A tryptophan, next to a tyrosine on one helix, is the most distinctive residue of this site on a glycerophosphodiester phosphodiesterase from Thermodesulfobacteriota. The same helix carries arginines, and nearby loops add a leucine and acidic side chains.

Target sequence: MNIDRFPTPLFIAHRGYSSRYPENTLAAFNAAIDAGARMIELDVNLSRDRQMVVIHDETVDRTTSGTGRVAEHTLSQLSRLDAGSWFDPQFCRETLPTLAQVLDAVKGQVMVNIEIKPEAYESHGPPDAVERQVLDLVCKKQMLDDVLVSSFEWQVLDNLRTLAPGIALGLLSDLPVDRSLLYWYQRIRGFSWHPDYRVLTRPQVDALHDVGARVFPYAVDGRMDTGGMLAMGVDGLIVDDPRQMTA

Starting minibinder: MPRFDKGEREEVAEILIKALQVVSDAQVILYILHDASKDPEIKERLQRMIREVQREKRELRKMLREARQ

Structure prediction before any mutation:
Amino acid sequence: MNIDRFPTPLFIAHRGYSSRYPENTLAAFNAAIDAGARMIELDVNLSRDRQMVVIHDETVDRTTSGTGRVAEHTLSQLSRLDAGSWFDPQFCRETLPTLAQVLDAVKGQVMVNIEIKPEAYESHGPPDAVERQVLDLVCKKQMLDDVLVSSFEWQVLDNLRTLAPGIALGLLSDLPVDRSLLYWYQRIRGFSWHPDYRVLTRPQVDALHDVGARVFPYAVDGRMDTGGMLAMGVDGLIVDDPRQMTA
Amino acid sequence: MPRFDKGEREEVAEILIKALQVVSDAQVILYILHDASKDPEIKERLQRMIREVQREKRELRKMLREARQ
């Protein structure tokens, strides 16, 4: 990624414009673009038939008309689910997109933070592992310079670095800066650190800046102290309402 | 997770953070030993230990998320 292409602070649309549109749908991603977001964030898991599906939870129950584990549904079964009505009936035509569908819809308009869910990681390293599928798709679509891949499972990021020297990688964390984070950041040659905003302090921002990292806090409940985070000198925010950058 | 009031949940979360940091340090050591070892049997034993630690970290993180709700 070229830093000069990205205004700072960067406002990253968490699962799209998810405060007003159903999370992880084309509606939410298109609305984030319309609101002026420079980067969207999305979550990737694998279906039973090993297809990349954009969804946050390991089950479909919360955000669709269906029930059960993503990994126990085929892509065909997942594509039939209503992914919008849980949020508001007007979105009843929204479905769970594939990663390919999202990348096609947003290419040339916005950068994409792709989060690989830990549930998709397979430690035995099959030839169609999720990290290989993400990389192959991103390369096929000529979007390598437009994506940032993040995960709480740092081993998947280490695998990606081995496969792709130039891809941008973001280490997600729900702990304060510690020795483990600094070890993995250096080993992976990371681009960014994505902490839970509730653990973040100014000295931790400074520590990561000292090693050249960007800092992009997220909020689990969508209630981030945006002003406080910006005052600490973070490089961007992962937020449910991307319009907050214009206030 | 037993019912806790807000102060008790914060105290549990602090303990879980400390536990996760200790386990994470151990995992880094296991990775360093694995990468340095040239003996296939030792590498395999270390890999099994790394997978066990990964499983325990996942459970501790789940507990931490529940404590923070």
């Amino acid at each position: 990624m070229n830093i000069d292409r990205f205004p700072t602070p960067l406002f990253i649309a968490h699962r799209g414009y998810s405060s007003r549109y159903p999370e992880n749908t084309l509606a939410a991603f298109n609305a984030a673009i319309d609101a002026g977001a420079r980067m969207i964030e999305l979550d990737v898991n694998l279906s039973r038939d090993r297809q990349m599906v954009v969804i946050h939870d390991e089950t479909v129950d919360r955000t669709t008309s269906g029930t059960g584990r993503v990994a126990e549904h085929t892509l065909s079964q997942l594509s039939r689910l209503d992914a919008g009505s849980w949020f508001d009936p007007q979105f009843c035509r929204e479905t769970l997109p594939t990663l390919a569908q999202v990348l096609d819809a947003v290419k040339g308009q916005v950068m994409v933070n792709i989060e690989i869910k830990p549930e998709a990681y397979e430690s035995h390293g099959p030839p169609d592992a999720v990290e290989r599928q993400v990389l192959d798709l991103v390369c096929k679509k000529q979007m390598l310079d437009d994506v940032l891949v993040s995960s709480f499972e740092w081993q998947v990021l280490d695998n990606l670095r081995t496969l792709a020297p130039g891809i941008a990688l973001g280490l997600l964390s729900d702990l304060p800066v510690d020795r483990s984070l600094l070890y993995w950041y250096q080993r992976i040659r990371g681009f960014s650190w994505h902490p839970d905003y509730r653990v973040l302090t100014r000295p931790q921002v400074d520590a990561l800046h000292d090693v050249g990292a960007r800092v992009f806090p997220y909020a689990v409940d969508g209630r981030m102290d945006t002003g406080g985070m910006l005052a600490m000198g973070v490089d961007g925010l992962i937020v449910d309402d991307p319009r907050q950058m214009t206030a | 997770m037993p019912r806790f009031d807000k102060g008790e949940r914060e105290e549990v979360a602090e303990i879980l953070i400390k536990a996760l940091q200790v386990v994470s340090d151990a995992q880094v050591i296991l990775y360093i030993l694995h990468d340095a070892s040239k003996d296939p049997e030792i590498k395999e034993r270390l890999q099994r230990m790394i997978r066990e630690v990964q499983r325990e970290k996942r459970e501790l993180r789940k507990m931490l998320r529940e404590a923070r709700q």

Nothing here has been assayed: all structures and effects on binding are a model's predictions. The binder has 69 residues, so higher numbers always belong to the target. Each mutant makes one swap in the baseline, the best design so far, and is compared with it.

## Mutant 1

Q: What does p.Arg68Gln do at the end of binder helix 2?

A: The modelled interface deteriorates, and the swap is dropped. Arg68 hydrogen-bonds to the target's Asp174 backbone, pairs with Asp196 and lies against Arg198 despite their like charges. Shorter, neutral glutamine cannot form that salt bridge, which may explain the loss, though its placement is uncertain.

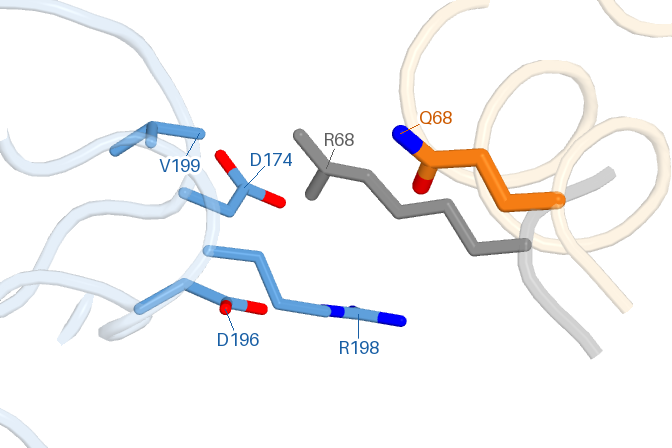
The p.Arg68Gln swap, with the old side chain gray, the new one orange, and target Asp174, Asp196 and Arg198 blue. In every panel, a dashed line is a polar contact in that particular model; a bond that most other predictions lack is treated as absent in the text.

## Mutant 2

Q: How does p.Tyr31Ile fare in helix 1?

A: It gives a better predicted binder and becomes the baseline. Tyrosine contacts the target's Trp184 and hydrogen-bonds to Gln155; isoleucine keeps only Trp184, while the binder's Arg61 gains contact with Phe152. A compact hydrophobic residue may let the helices settle more favorably.

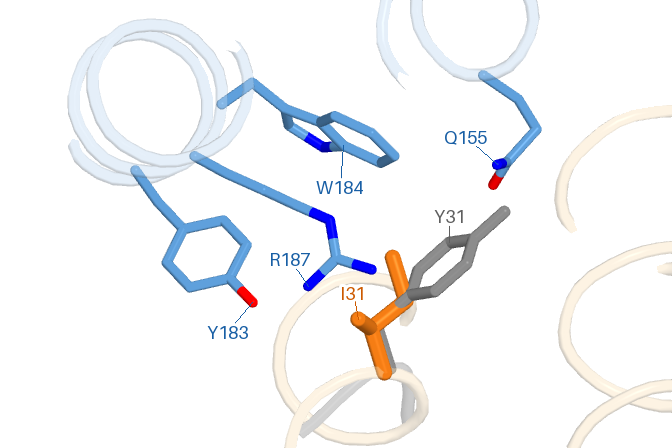
The p.Tyr31Ile swap beside target Gln155, Tyr183 and Trp184.

## Mutant 3

Q: What about p.Ile31Asp at the same position?

A: It is predicted to destabilize the complex greatly, so isoleucine stays. Packing against the target's Trp184 gives way to no reliable arrangement. Tyrosine and isoleucine both offer the ring nonpolar surface, whereas aspartate's charge is probably costly to bury.

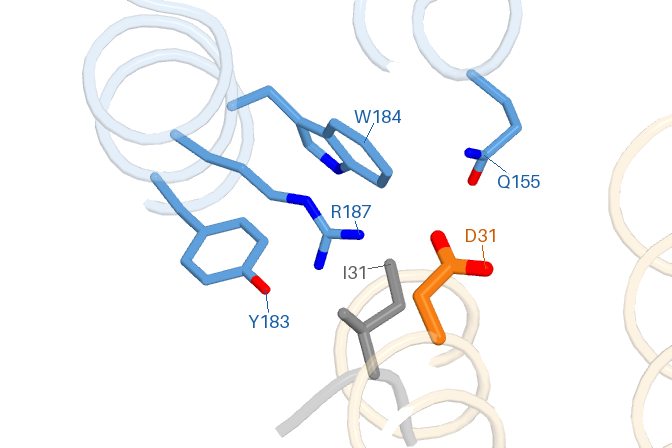
The p.Ile31Asp swap with target Tyr183, Trp184 and Arg187.

## Mutant 4

Q: What follows from the charge reversal p.Arg68Glu?

A: The result is a poorer predicted binder, which is set aside. In this baseline, Arg68 merely sits near the target's like-charged Arg198. Glutamate forms a salt bridge with Arg198 but approaches Asp196, perhaps trading one repulsion for another.

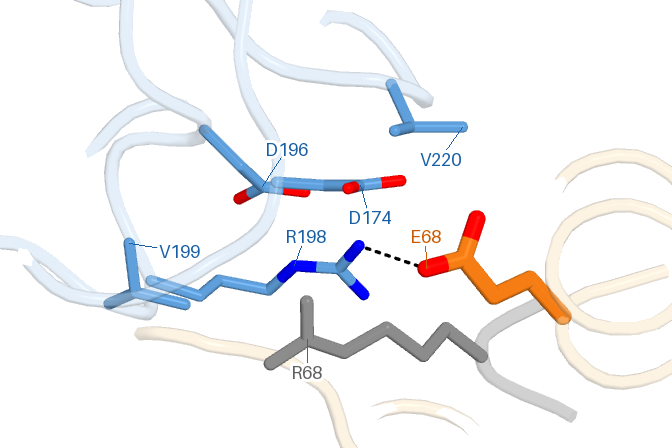
The p.Arg68Glu swap among target Asp174, Asp196 and Arg198.

## Mutant 5

Q: How does helix 1 take p.Ile17Trp?

A: The modelled interface deteriorates sharply, and Ile17 is retained. Isoleucine rests against the target's Leu175, a natural aliphatic pairing. The mutant cannot be placed with confidence, possibly because tryptophan is too bulky for this loop.

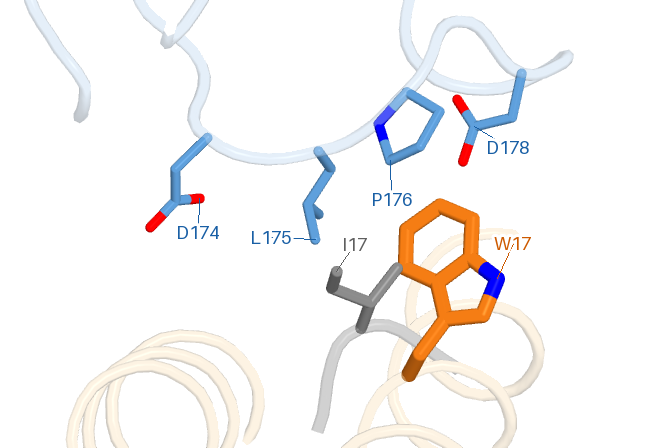
The p.Ile17Trp swap near target Leu175 and Pro176.

## Mutant 6

Q: Does p.Arg61Lys in helix 2 make a difference?

A: Yes, it is predicted to destabilize the complex and is discarded. Arginine lies against the target's Phe152 and forms a salt bridge with Asp174; lysine only grazes Phe152. Charge alone seems insufficient without arginine's reach and broad, flat tip.

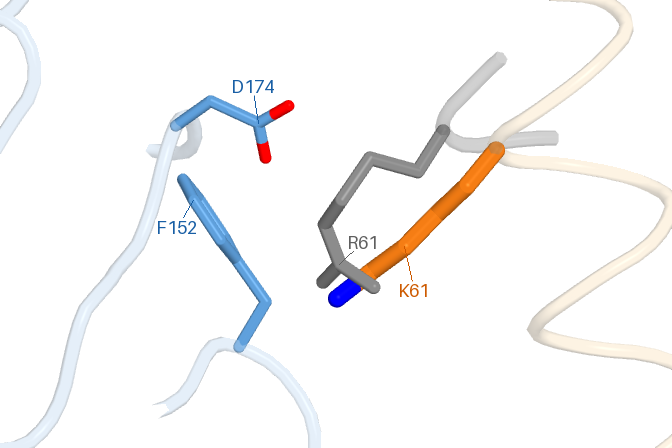
The p.Arg61Lys swap with target Phe152 and Asp174.

## Mutant 7

Q: What comes of exchanging isomers in helix 1 with p.Ile32Leu?

A: The mutant is a poorer predicted binder, so the baseline holds. Both residues pack against the target's Tyr183, and the contacts leave the loss unexplained.

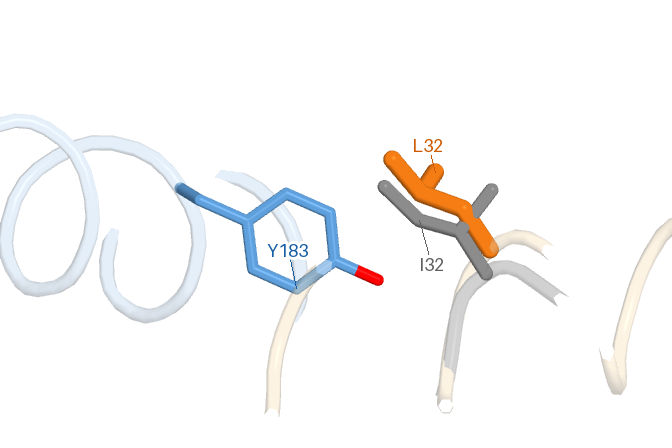
The p.Ile32Leu swap beside target Tyr183.

## Mutant 8

Q: What happens with p.Asp35Tyr, late in helix 1?

A: Predicted binding falls steeply, and aspartate stays. Asp35 forms a salt bridge with the target's Arg187, while the tyrosine mutant has no dependable placement. A large neutral ring probably cannot replace that charge pairing.

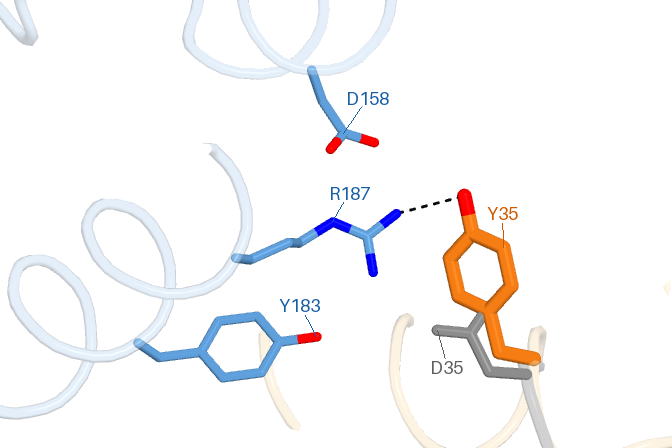
The p.Asp35Tyr swap near target Asp158, Tyr183 and Arg187.

## Mutant 9

Q: How does p.Arg51Ile in helix 2 compare?

A: The modelled interface improves, and the swap is carried forward. Arginine packs against the target's Ser123, which isoleucine only brushes. This lighter contact does not explain the gain.

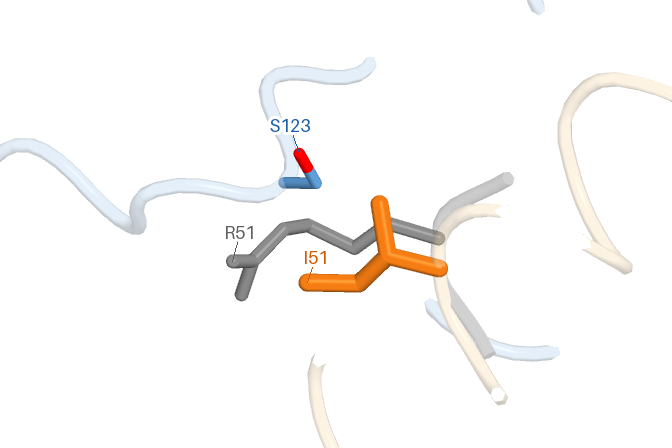
The p.Arg51Ile swap beside target Ser123.

## Mutant 10

Q: What is the effect of p.Gln27Glu in helix 1?

A: It is predicted to stabilize the complex and joins the baseline. Glutamine hardly reaches the target's Trp184, whereas glutamate settles against it. The closer packing may account for the gain, as no salt bridge appears.

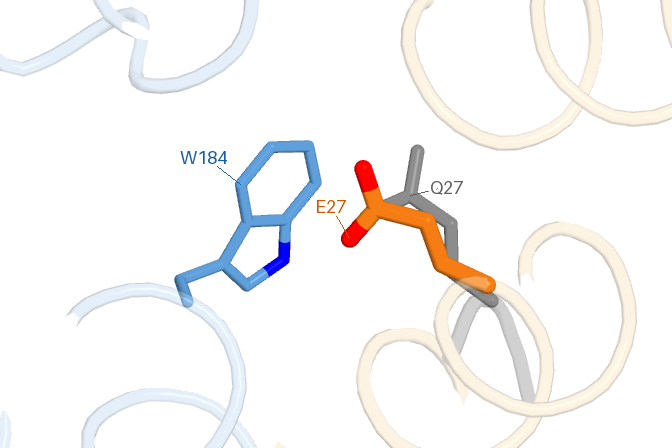
The p.Gln27Glu swap beside target Trp184.

## Mutant 11

Q: Where does p.Lys57Glu in helix 2 lead?

A: To a far poorer predicted binder, which is dropped. Lysine only skims the target's Trp154, and the mutant's position is uncertain. So faint a contact hardly explains the loss, though a new negative charge may be unwelcome near the site's acidic loops.

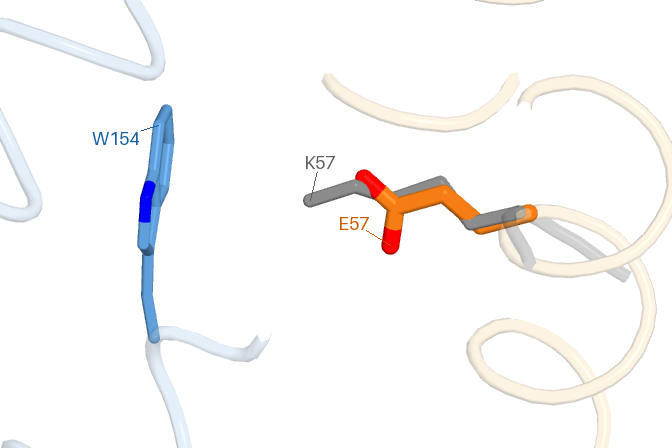
The p.Lys57Glu mutant laid onto the earlier design's pose, with target Trp154.

## Mutant 12

Q: What does p.Gln54Tyr do midway along helix 2?

A: The modelled interface deteriorates severely, so glutamine remains. Gln54 packs against the target's Gln155 and hydrogen-bonds to it; tyrosine does both with Glu153 instead. The binder's Glu27 also loses its packing with Trp184, and Ile51 with Ser123, suggesting that the ring displaces the binder.

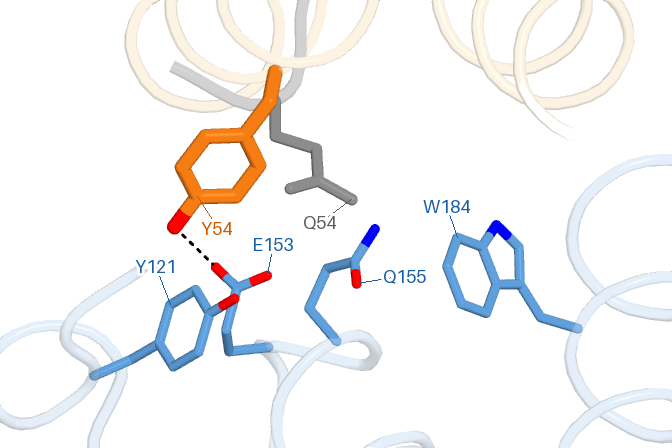
The p.Gln54Tyr swap among target Glu153, Gln155 and Trp184.

## Mutant 13

Q: Does p.Gln21Arg in helix 1 alter the prediction?

A: Predicted binding is about the same, and the baseline stands. Both residues make only glancing contact with the target's Asp178, so the added opposite charge yields no salt bridge.

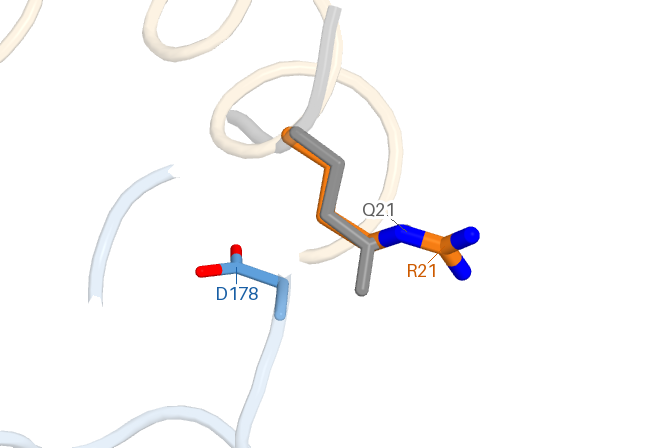
The p.Gln21Arg swap near target Asp178.

## Mutant 14

Q: How does p.Arg61Val fare?

A: It is predicted to destabilize the complex heavily and is not kept. Here Arg61 lightly touches the target's Pro118, Phe152 and Asp174; valine brushes only Asp174, which gains a salt bridge from the binder's Arg65. These contacts do not explain so large a loss, but the lysine result also suggests a need for arginine's reach and shape.

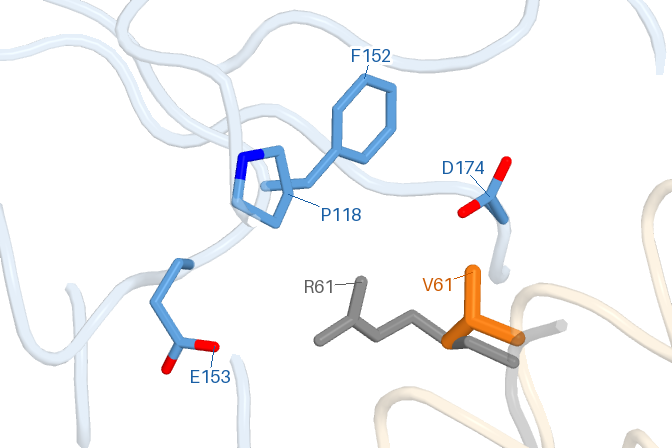
The p.Arg61Val swap with target Pro118, Phe152 and Asp174.

## Mutant 15

Q: What results from p.Glu59Thr in helix 2?

A: The modelled interface holds level, and Glu59 stays. Neither residue keeps a contact with the target, which probably explains the indifference.

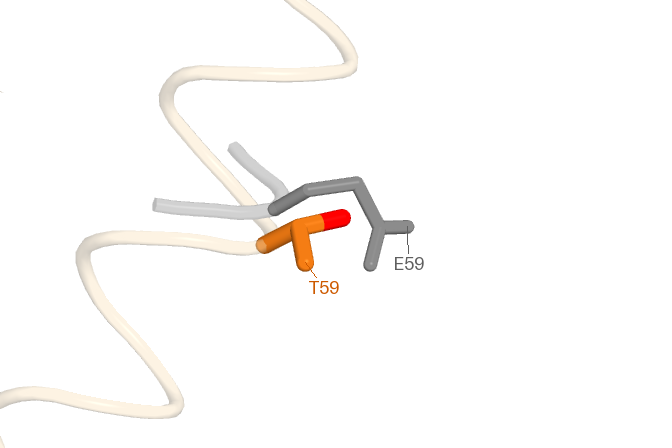
The p.Glu59Thr swap, with no target residue close enough to draw.

## Mutant 16

Q: What about p.Pro40Gly at the start of helix 2?

A: The mutant is a comparable predicted binder and is not adopted. Glycine allows more backbone freedom than proline, but neither consistently meets the target.

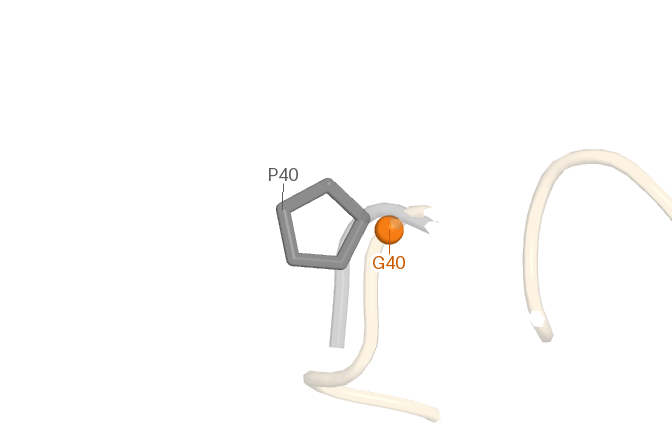
The p.Pro40Gly swap, with no target residue in drawing range.

## Mutant 17

Q: How does p.Ala26Thr in helix 1 turn out?

A: Predicted stability is essentially unchanged, so alanine remains. Threonine adds a branch and a hydroxyl but, like alanine, has no lasting partner on the target.

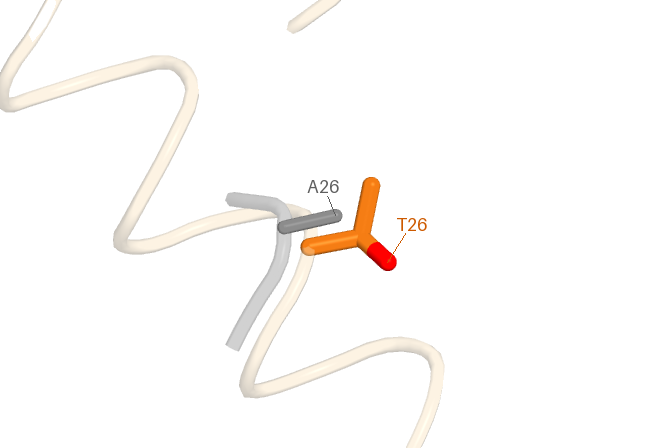
The p.Ala26Thr swap, with no target residue near enough to show.

## The resulting design

The best design combines p.Tyr31Ile, p.Arg51Ile and p.Gln27Glu. It is a far better predicted binder than the start, with a confidently modelled interface.

Final sequence: MPRFDKGEREEVAEILIKALQVVSDAEVILIILHDASKDPEIKERLQRMIIEVQREKRELRKMLREARQ

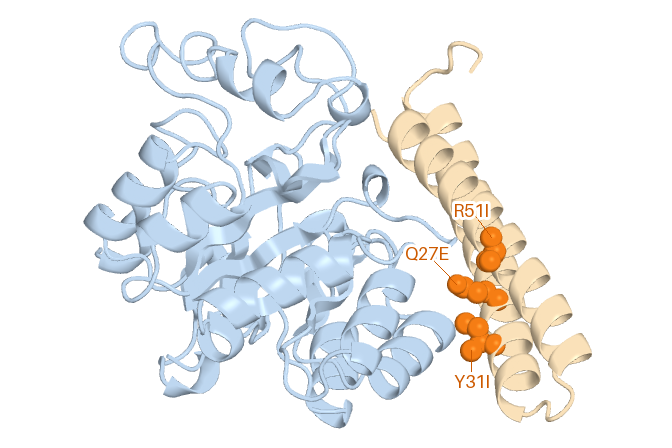
The final complex, with the target pale blue, the binder pale orange and the side chains that differ from the start as orange spheres.

## What this target wants

On binder helix 1, the predictions favor compact hydrophobic residues: Ile17 and Leu20 against the target's Leu175, and Val28, Ile31 and Ile32 over its Tyr183 and Trp184 patch. Glu27 adds packing against Trp184, while Asp25 and Asp35 pair with the target's Arg179 and Arg187.

On helix 2, they favor Ile51 by the target's Ser123, Gln54 hydrogen-bonded to Gln155, and Arg68 reaching the Asp174 backbone, with Arg58 paired to Glu153. Lys57 and Arg61 are worth keeping despite their faint contacts. Binder positions 20, 25, 28 and 58 are untested, so their roles rest on modelled contacts alone.

The predictions disfavor large aromatics at binder positions 17, 35 and 54, and acids at 31, 57 and 68. They also disfavor glutamine at 68, valine at 61, and even the conservative choices of lysine at 61 and leucine at 32.